The target was UPF0147 protein QT00_C0002G0402.

Target sequence: MCMQLVNNMEMDEINRLLDEINEDRTVPRNIRNLVQEAKNNLNGKQELPVRINSAISILDEVSNDSNIPIYSRTQIWNIVSMLEVMNERAKV

Starting nanobody sequence: QVQLQESGGGLVQAGGSLRLSCAASGNISSLNNMGWYRQAPGKERELVAGITRAGTTNYADSVKGRFTISRDNAKNTVYLQMNSLKPEDTAVYYCAVMEPNYYYGLPTVLYWGQGTQVTVSS

A model of the two together, with the target as the first chain:
Amino acid sequence: MCMQLVNNMEMDEINRLLDEINEDRTVPRNIRNLVQEAKNNLNGKQELPVRINSAISILDEVSNDSNIPIYSRTQIWNIVSMLEVMNERAKV
Amino acid sequence: QVQLQESGGGLVQAGGSLRLSCAASGNISSLNNMGWYRQAPGKERELVAGITRAGTTNYADSVKGRFTISRDNAKNTVYLQMNSLKPEDTAVYYCAVMEPNYYYGLPTVLYWGQGTQVTVSS
Repeated sequence: MCMQLVNNMEMDEINRLLDEINEDRTVPRNIRNLVQEAKNNLNGKQELPVRINSAISILDEVSNDSNIPIYSRTQIWNIVSMLEVMNERAKV
Repeated sequence: QVQLQESGGGLVQAGGSLRLSCAASGNISSLNNMGWYRQAPGKERELVAGITRAGTTNYADSVKGRFTISRDNAKNTVYLQMNSLKPEDTAVYYCAVMEPNYYYGLPTVLYWGQGTQVTVSS
């Protein structure tokens, strides 16, 4: 199924970006822990829209934290945008 | 092709307010991110504010709390409400349509506006 393969590729790319944030030691540990929680929810067993919305909720809260560096905050912002696009496709 | 129509720039006293608008037309998807960059004389162009389709925002630290970005998805229009303006906000402000960078790094700007001058006098 071509559509399912496209979704899996995008999920793999999003997970890679989340991993980059988790590996970035300039990002405070409490923030890296929240990003890992978002990743865990994204890759869980619930229906795809539930997983995406749960991850977005956590990442949006992270992006409002004043201690996150602007570069990492912008990366999180990019990831939320990618998830929003995937969420729109999932509503079909 | 995408066309960006900017408005709202001008001269304002410190402490004042301006509201910038930018309408995007053409082959733009409502899924694209929109935002504002600025370039002061002798400085590099910097992201001021960005907003996703669903309304998630990102602000430069220097403007957070003073500027508010919003969008109207039906009109593909982005707004920047600029309050408590300071002389250091003086710059050319550029509307931008962006997409996320899947590898890492800052967003990729797909289209730039022509720019509108904002000048804040002391």

All structures and binding outcomes described here were predicted by computation, and none was measured.

## Mutant 1: Y59F/P107G

Introducing Y59F/P107G into the starting nanobody, the first parent, sent computed binding sharply down. Binder Y59 in CDR2 had hydrogen-bonded to target R73 through its backbone, while P107 in CDR3 had rested against target T74 and W77. The mutant could not be placed reliably on the target. Since phenylalanine can keep a backbone bond, losing the rigid proline ring seemed the likelier cause, although neither replacement was tested alone.

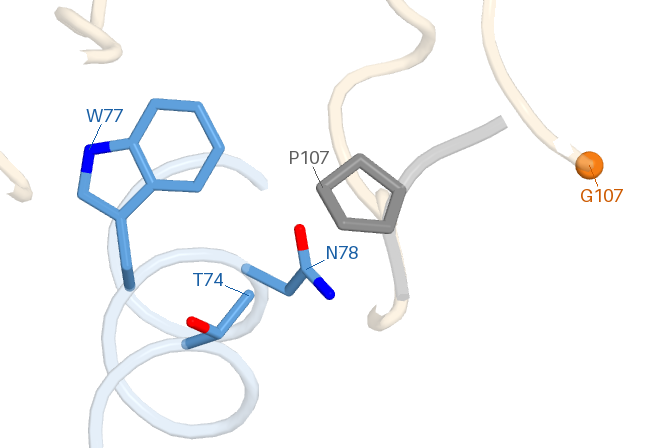
P107G laid onto the parent's pose, with the old side chain in gray, the new residue in orange and target T74, W77 and N78 in blue. In every panel, a dashed line is a polar contact in that particular model; the discussion ignores those that don't recur across predictions.

## Mutant 2: I51P/Y103N

Computed binding went down steeply with I51P/Y103N. Binder I51 had only grazed target W77, as Y103 had target L17, and no dependable complex emerged for the mutant. Such light contacts explained little, though proline may have distorted the strand leading into CDR2.

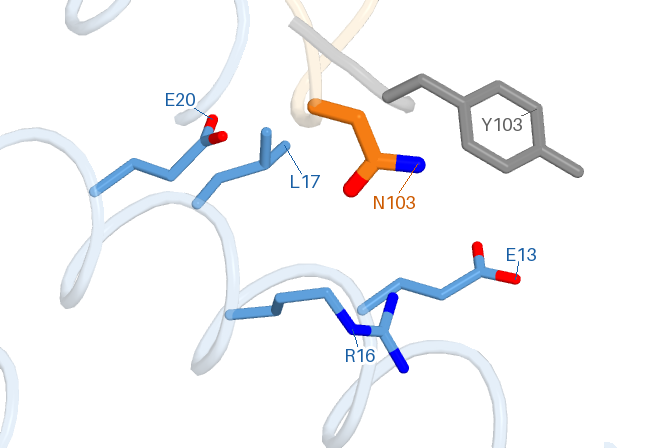
Y103N overlaid on the parent's pose, near target E13, R16, L17 and E20.

## Mutant 3: N33W/R53H

With N33W/R53H, computed binding went far down. In the parent, N33 of CDR1 lay against target W77 and hydrogen-bonded to S81, while binder R53 formed a salt bridge with target E88. The mutant's position was uncertain, but tryptophan could have crowded a small polar site, and a mostly neutral histidine would poorly replace the arginine's charge.

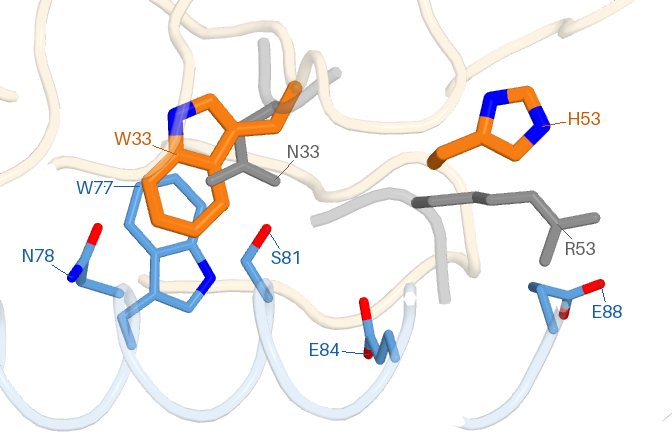
N33W/R53H with target W77, N78, S81, E84 and E88.

## Mutant 4: P100G/L106I

The CDR3 replacements P100G/L106I took computed binding down by a wide margin. Binder P100 had sat against target S81 and M82, and L106 against target T74. No convincing arrangement was found for the mutant. Glycine may have loosened the loop, or the branching of isoleucine close to the backbone may have fitted badly.

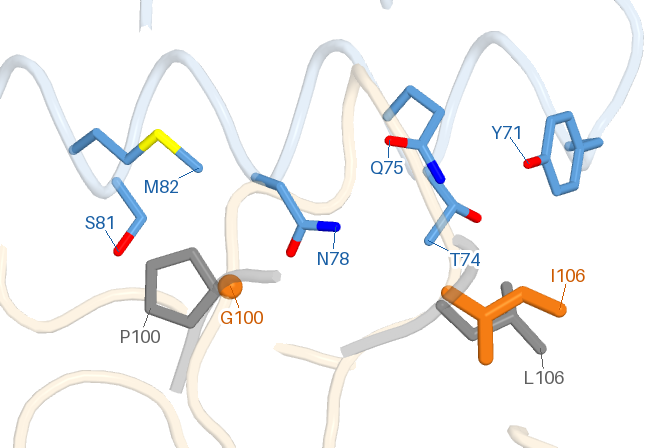
P100G/L106I superimposed on the parent's pose, beside target Y71, T74, S81 and M82.

## Mutant 5: I51V/G105D

For I51V/G105D, computed binding went down heavily. The parent's I51 lightly touched target W77, and its G105 backbone hydrogen-bonded to target Q75. With no trustworthy model of the mutant, the cause remained conjectural. Valine was a conservative replacement, whereas aspartate added bulk and charge where the loop backbone approached the target.

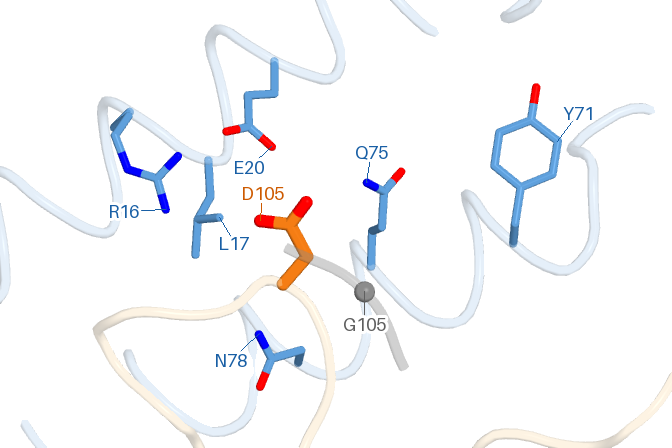
G105D among target R16, L17, E20, Y71, Q75 and N78.

## Mutant 6: P100Y/P107H

P100Y/P107H brought computed binding a long way down. The binder's prolines had lain along a target helix, P100 on S81 and M82 and P107 on T74 and W77, and the mutant had no well-defined placement. Both positions had now fared poorly with glycine and with larger rings, suggesting that proline's compact shape or backbone restraint mattered at one or both.

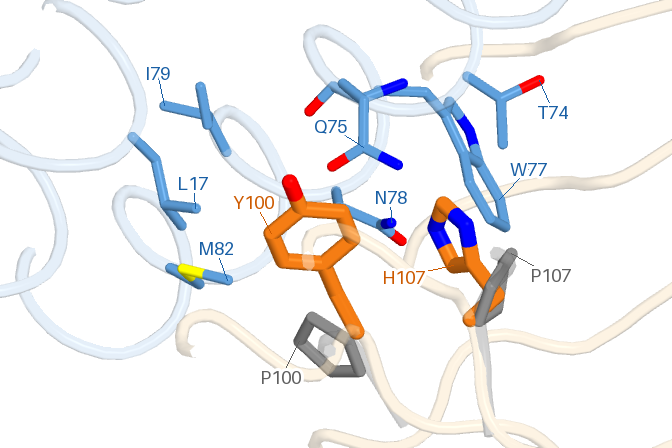
P100Y/P107H set onto the parent's pose, with target T74, W77, N78 and M82.

## Mutant 7: L31S/I51F

Computed binding dropped far below the parent's with L31S/I51F. Binder L31 had skimmed target V85 and E88, and I51 had scarcely reached target W77. The mutant complex was unresolved, and these marginal contacts did not explain the loss. Every replacement of I51 had accompanied a large decline, hinting at a structural role, but each came with a second change.

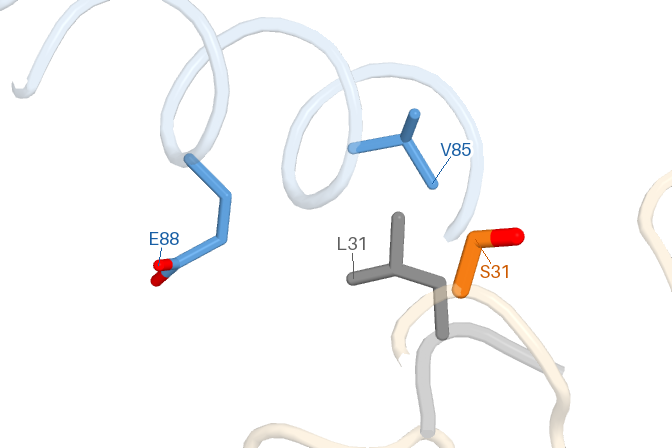
L31S beside target V85 and E88.

## Mutant 8: T52R/Y104T

T52R/Y104T left computed binding essentially unchanged, and the parent was retained. Binder T52 had contacted target W77 and S81 and hydrogen-bonded to E84. Arginine kept that packing, reached target V80 and formed salt bridges with D60 and E84. However, binder A54 and T56 lost their hydrogen bonds to E84, and T104 gave up the tyrosine's close contact with target L17 and E20. Gains and losses appeared to cancel.

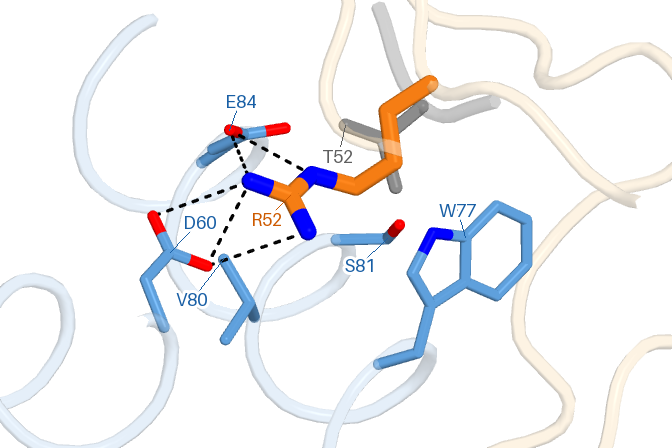
T52R with target D60, W77, V80, S81 and E84.

## Mutant 9: Y103S/L106F

With Y103S/L106F, computed binding went up sharply, and this mutant became the parent. Whereas binder L106 had leaned only on target T74, phenylalanine spread across Y71, T74 and Q75. Binder position 103 exchanged a glancing contact with target L17 for a backbone hydrogen bond to R16. Broader packing and the new bond probably outweighed the loss of binder A54's bond to target E84 and of Y104's contact with target E20.

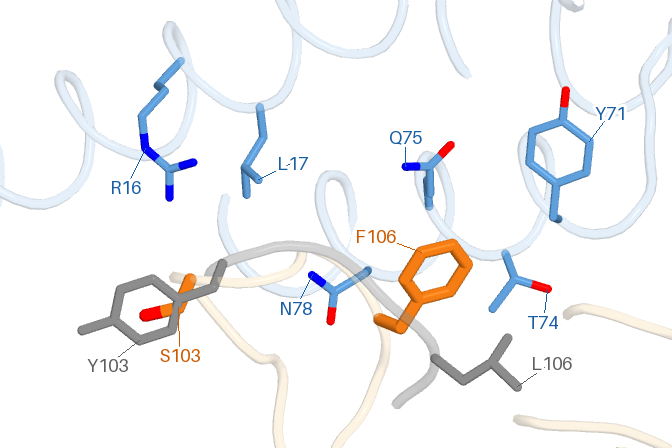
Y103S/L106F with target R16, L17, Y71, T74, Q75 and N78.

## Mutant 10: G50R/N101Y

G50R/N101Y drove computed binding far down from the new parent. Binder G50 had lain just within reach of target W77, and the backbone of N101 had hydrogen-bonded to target N78. The mutant could not be positioned with confidence. Both replacements added considerable bulk, so crowding was plausible at either site.

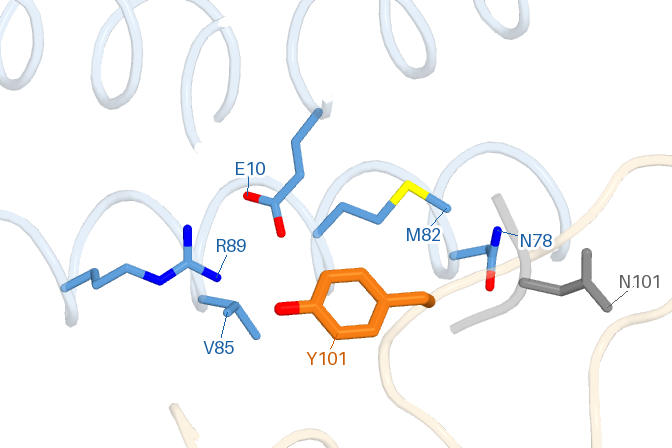
N101Y laid over the parent's pose, near target E10, N78, M82, V85 and R89.

## Mutant 11: T57Y/P100N

After T57Y/P100N, computed binding went down greatly. Binder position 57 merely brushed target W77 before and after. N100 kept the proline's contact with target M82 and hydrogen-bonded to N78 and S81. Farther along CDR3, Y104 gained packing, but S103 lost its bond to target R16 and F106 its contact with target Q75. Removing the proline may have rearranged the loop at a cost the new bonds could not repay.

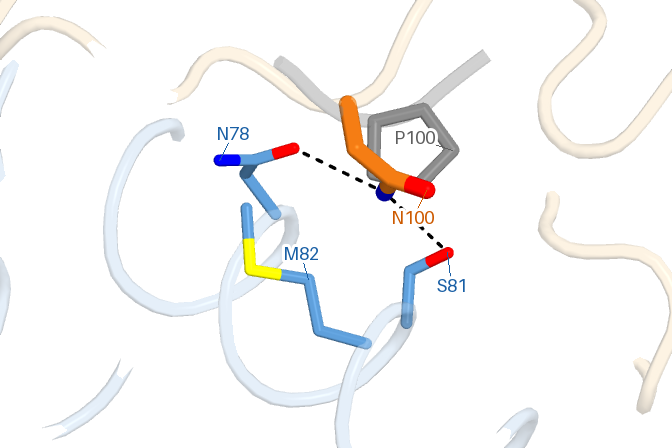
P100N with target N78, S81 and M82.

## Mutant 12: S103V/Y104T

Computed binding went up with S103V/Y104T, and both replacements were carried forward. Binder V103 retained the backbone bond to target R16, and T104, like the tyrosine, only grazed target L17. Elsewhere, binder R53 regained its salt bridge with target E88. The local contacts did not explain the improvement, though these compact, branched residues may have steadied the loop.

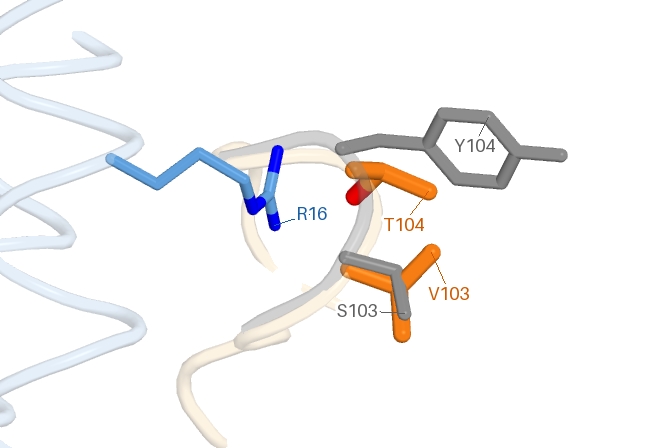
S103V/Y104T beside target R16.

## Mutant 13: T57F/F106S

T57F/F106S sent computed binding steeply down. Binder F57 stayed as marginal to target W77 as threonine had been. S106 surrendered the packing against target Y71, T74 and Q75, leaving a faint touch on N78, and binder G105 lost its backbone bond to that same residue. Uncovering this patch was the likelier cause, although an aromatic residue at 57 had also featured in mutant 11.

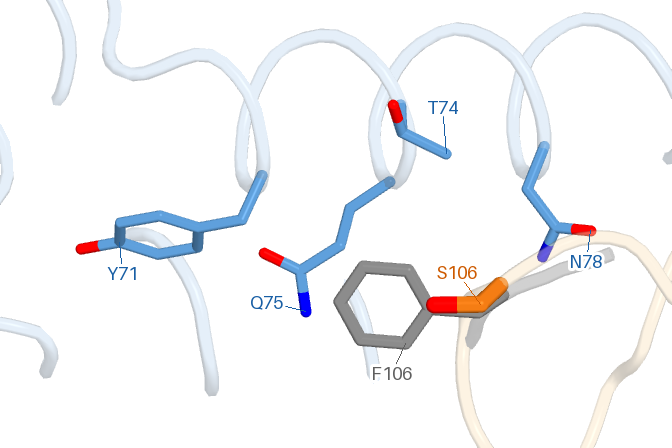
F106S with target Y71, T74, Q75 and N78.

## Mutant 14: A54R/F106M

The pair A54R/F106M moved computed binding up and supplied the next parent. Binder R54 kept alanine's contact with target E84, added a backbone bond to it and hydrogen-bonded to target N53. M106 covered target Y71, T74 and Q75 as phenylalanine had, and its backbone bonded to N78, suggesting that an aromatic ring was unnecessary there. Binder L31 settled against target V85 and E88, and N33 bonded to target N78, while binder T56 and N101 lost bonds to target E84 and N78, respectively. The gain could not be assigned to either replacement alone.

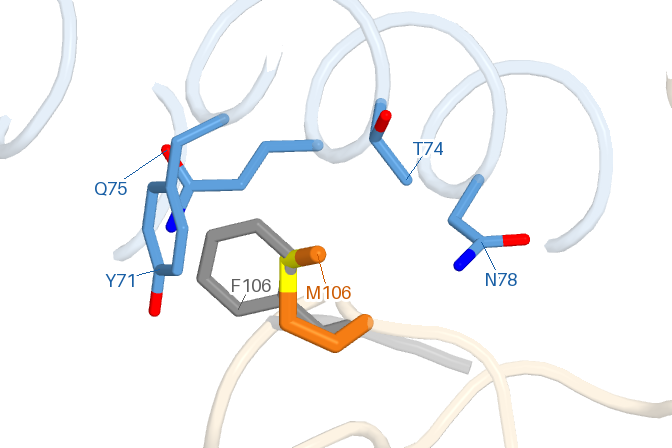
F106M with target Y71, T74, Q75 and N78.

## Mutant 15: Y59W/Y102W

With Y59W/Y102W, computed binding went down. Binder W59 kept the backbone bond to target R73 and added contact with target N64. W102 preserved the tyrosine's interactions with target E10, R16 and M82 but traded E13 for I14. Binder N33 lost its bond to target N78, and binder K64 switched its hydrogen bond from target N64 to S66. The larger rings may have displaced neighbouring contacts.

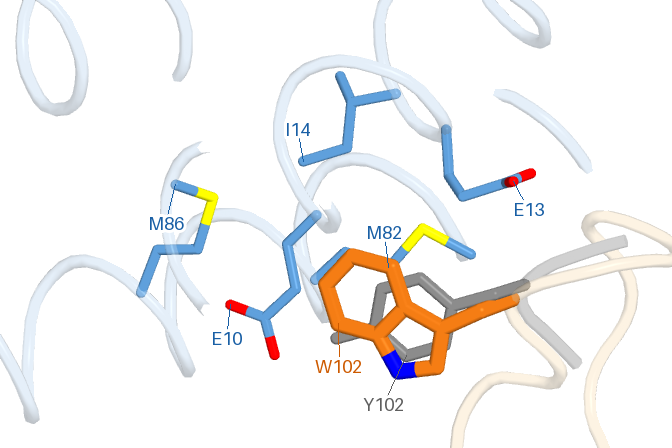
Y102W among target E10, E13, I14, M82 and M86.

## Mutant 16: Y59S/M98L

Computed binding went down for Y59S/M98L. Binder S59 maintained the backbone bond to target R73, but L98 lost methionine's hold on target W77 and found no stable substitute. Binder L31 also lost its packing against target V85 and E88, and N33 its bond to target N78, although P107 regained contact with W77. Leucine's shorter reach offered a plausible explanation, without excluding an effect of the serine.

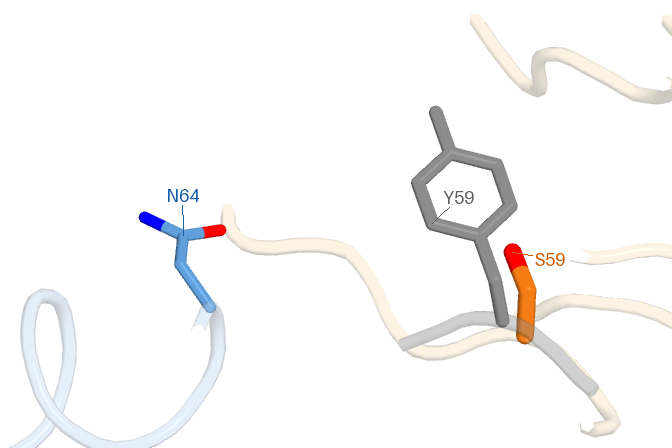
Y59S near target N64.

## The final design and the target's preferences

The best design was mutant 14, which differed from the start by A54R/Y103V/Y104T/L106M. Its computed binding was far higher, and its interface was predicted with confidence.

Final sequence: QVQLQESGGGLVQAGGSLRLSCAASGNISSLNNMGWYRQAPGKERELVAGITRRGTTNYADSVKGRFTISRDNAKNTVYLQMNSLKPEDTAVYYCAVMEPNYVTGMPTVLYWGQGTQVTVSS

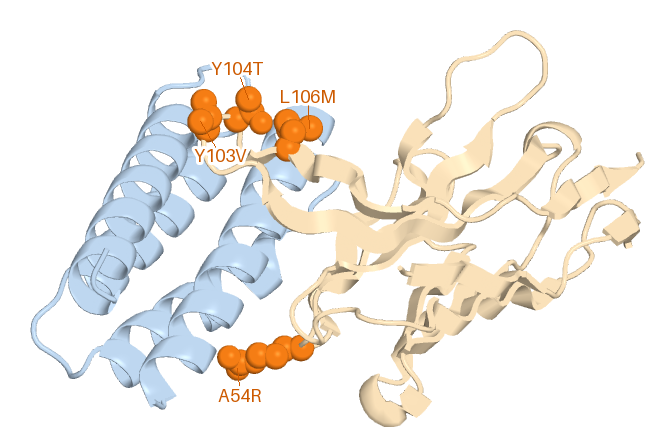
The final complex, with the target in pale blue, the binder in pale orange and the side chains that differ from the start as orange spheres.

The predictions favored a binder lying along the target helix from Y71 to E88. Binder N33, T52, T56, N58 and M98, mostly small polar residues, surrounded target W77. Arginines at binder 53 and 54 met the acidic E84 and E88, and binder D61 paired with target R73. In CDR3, the favored designs carried a large hydrophobic residue at 106, phenylalanine or methionine, over target Y71, T74 and Q75. They kept P100, Y102, G105 and P107, and accepted compact residues at 103 and 104, which bonded through the backbone.

Because replacements came in pairs, individual cautions remained inferences. The predictions argued against removing either CDR3 proline, shortening M98, putting serine at 106, altering I51, or adding bulk at binder positions 33, 50, 57, 101, 102 and 105. New polar bonds did not by themselves raise computed binding when established contacts were lost in exchange.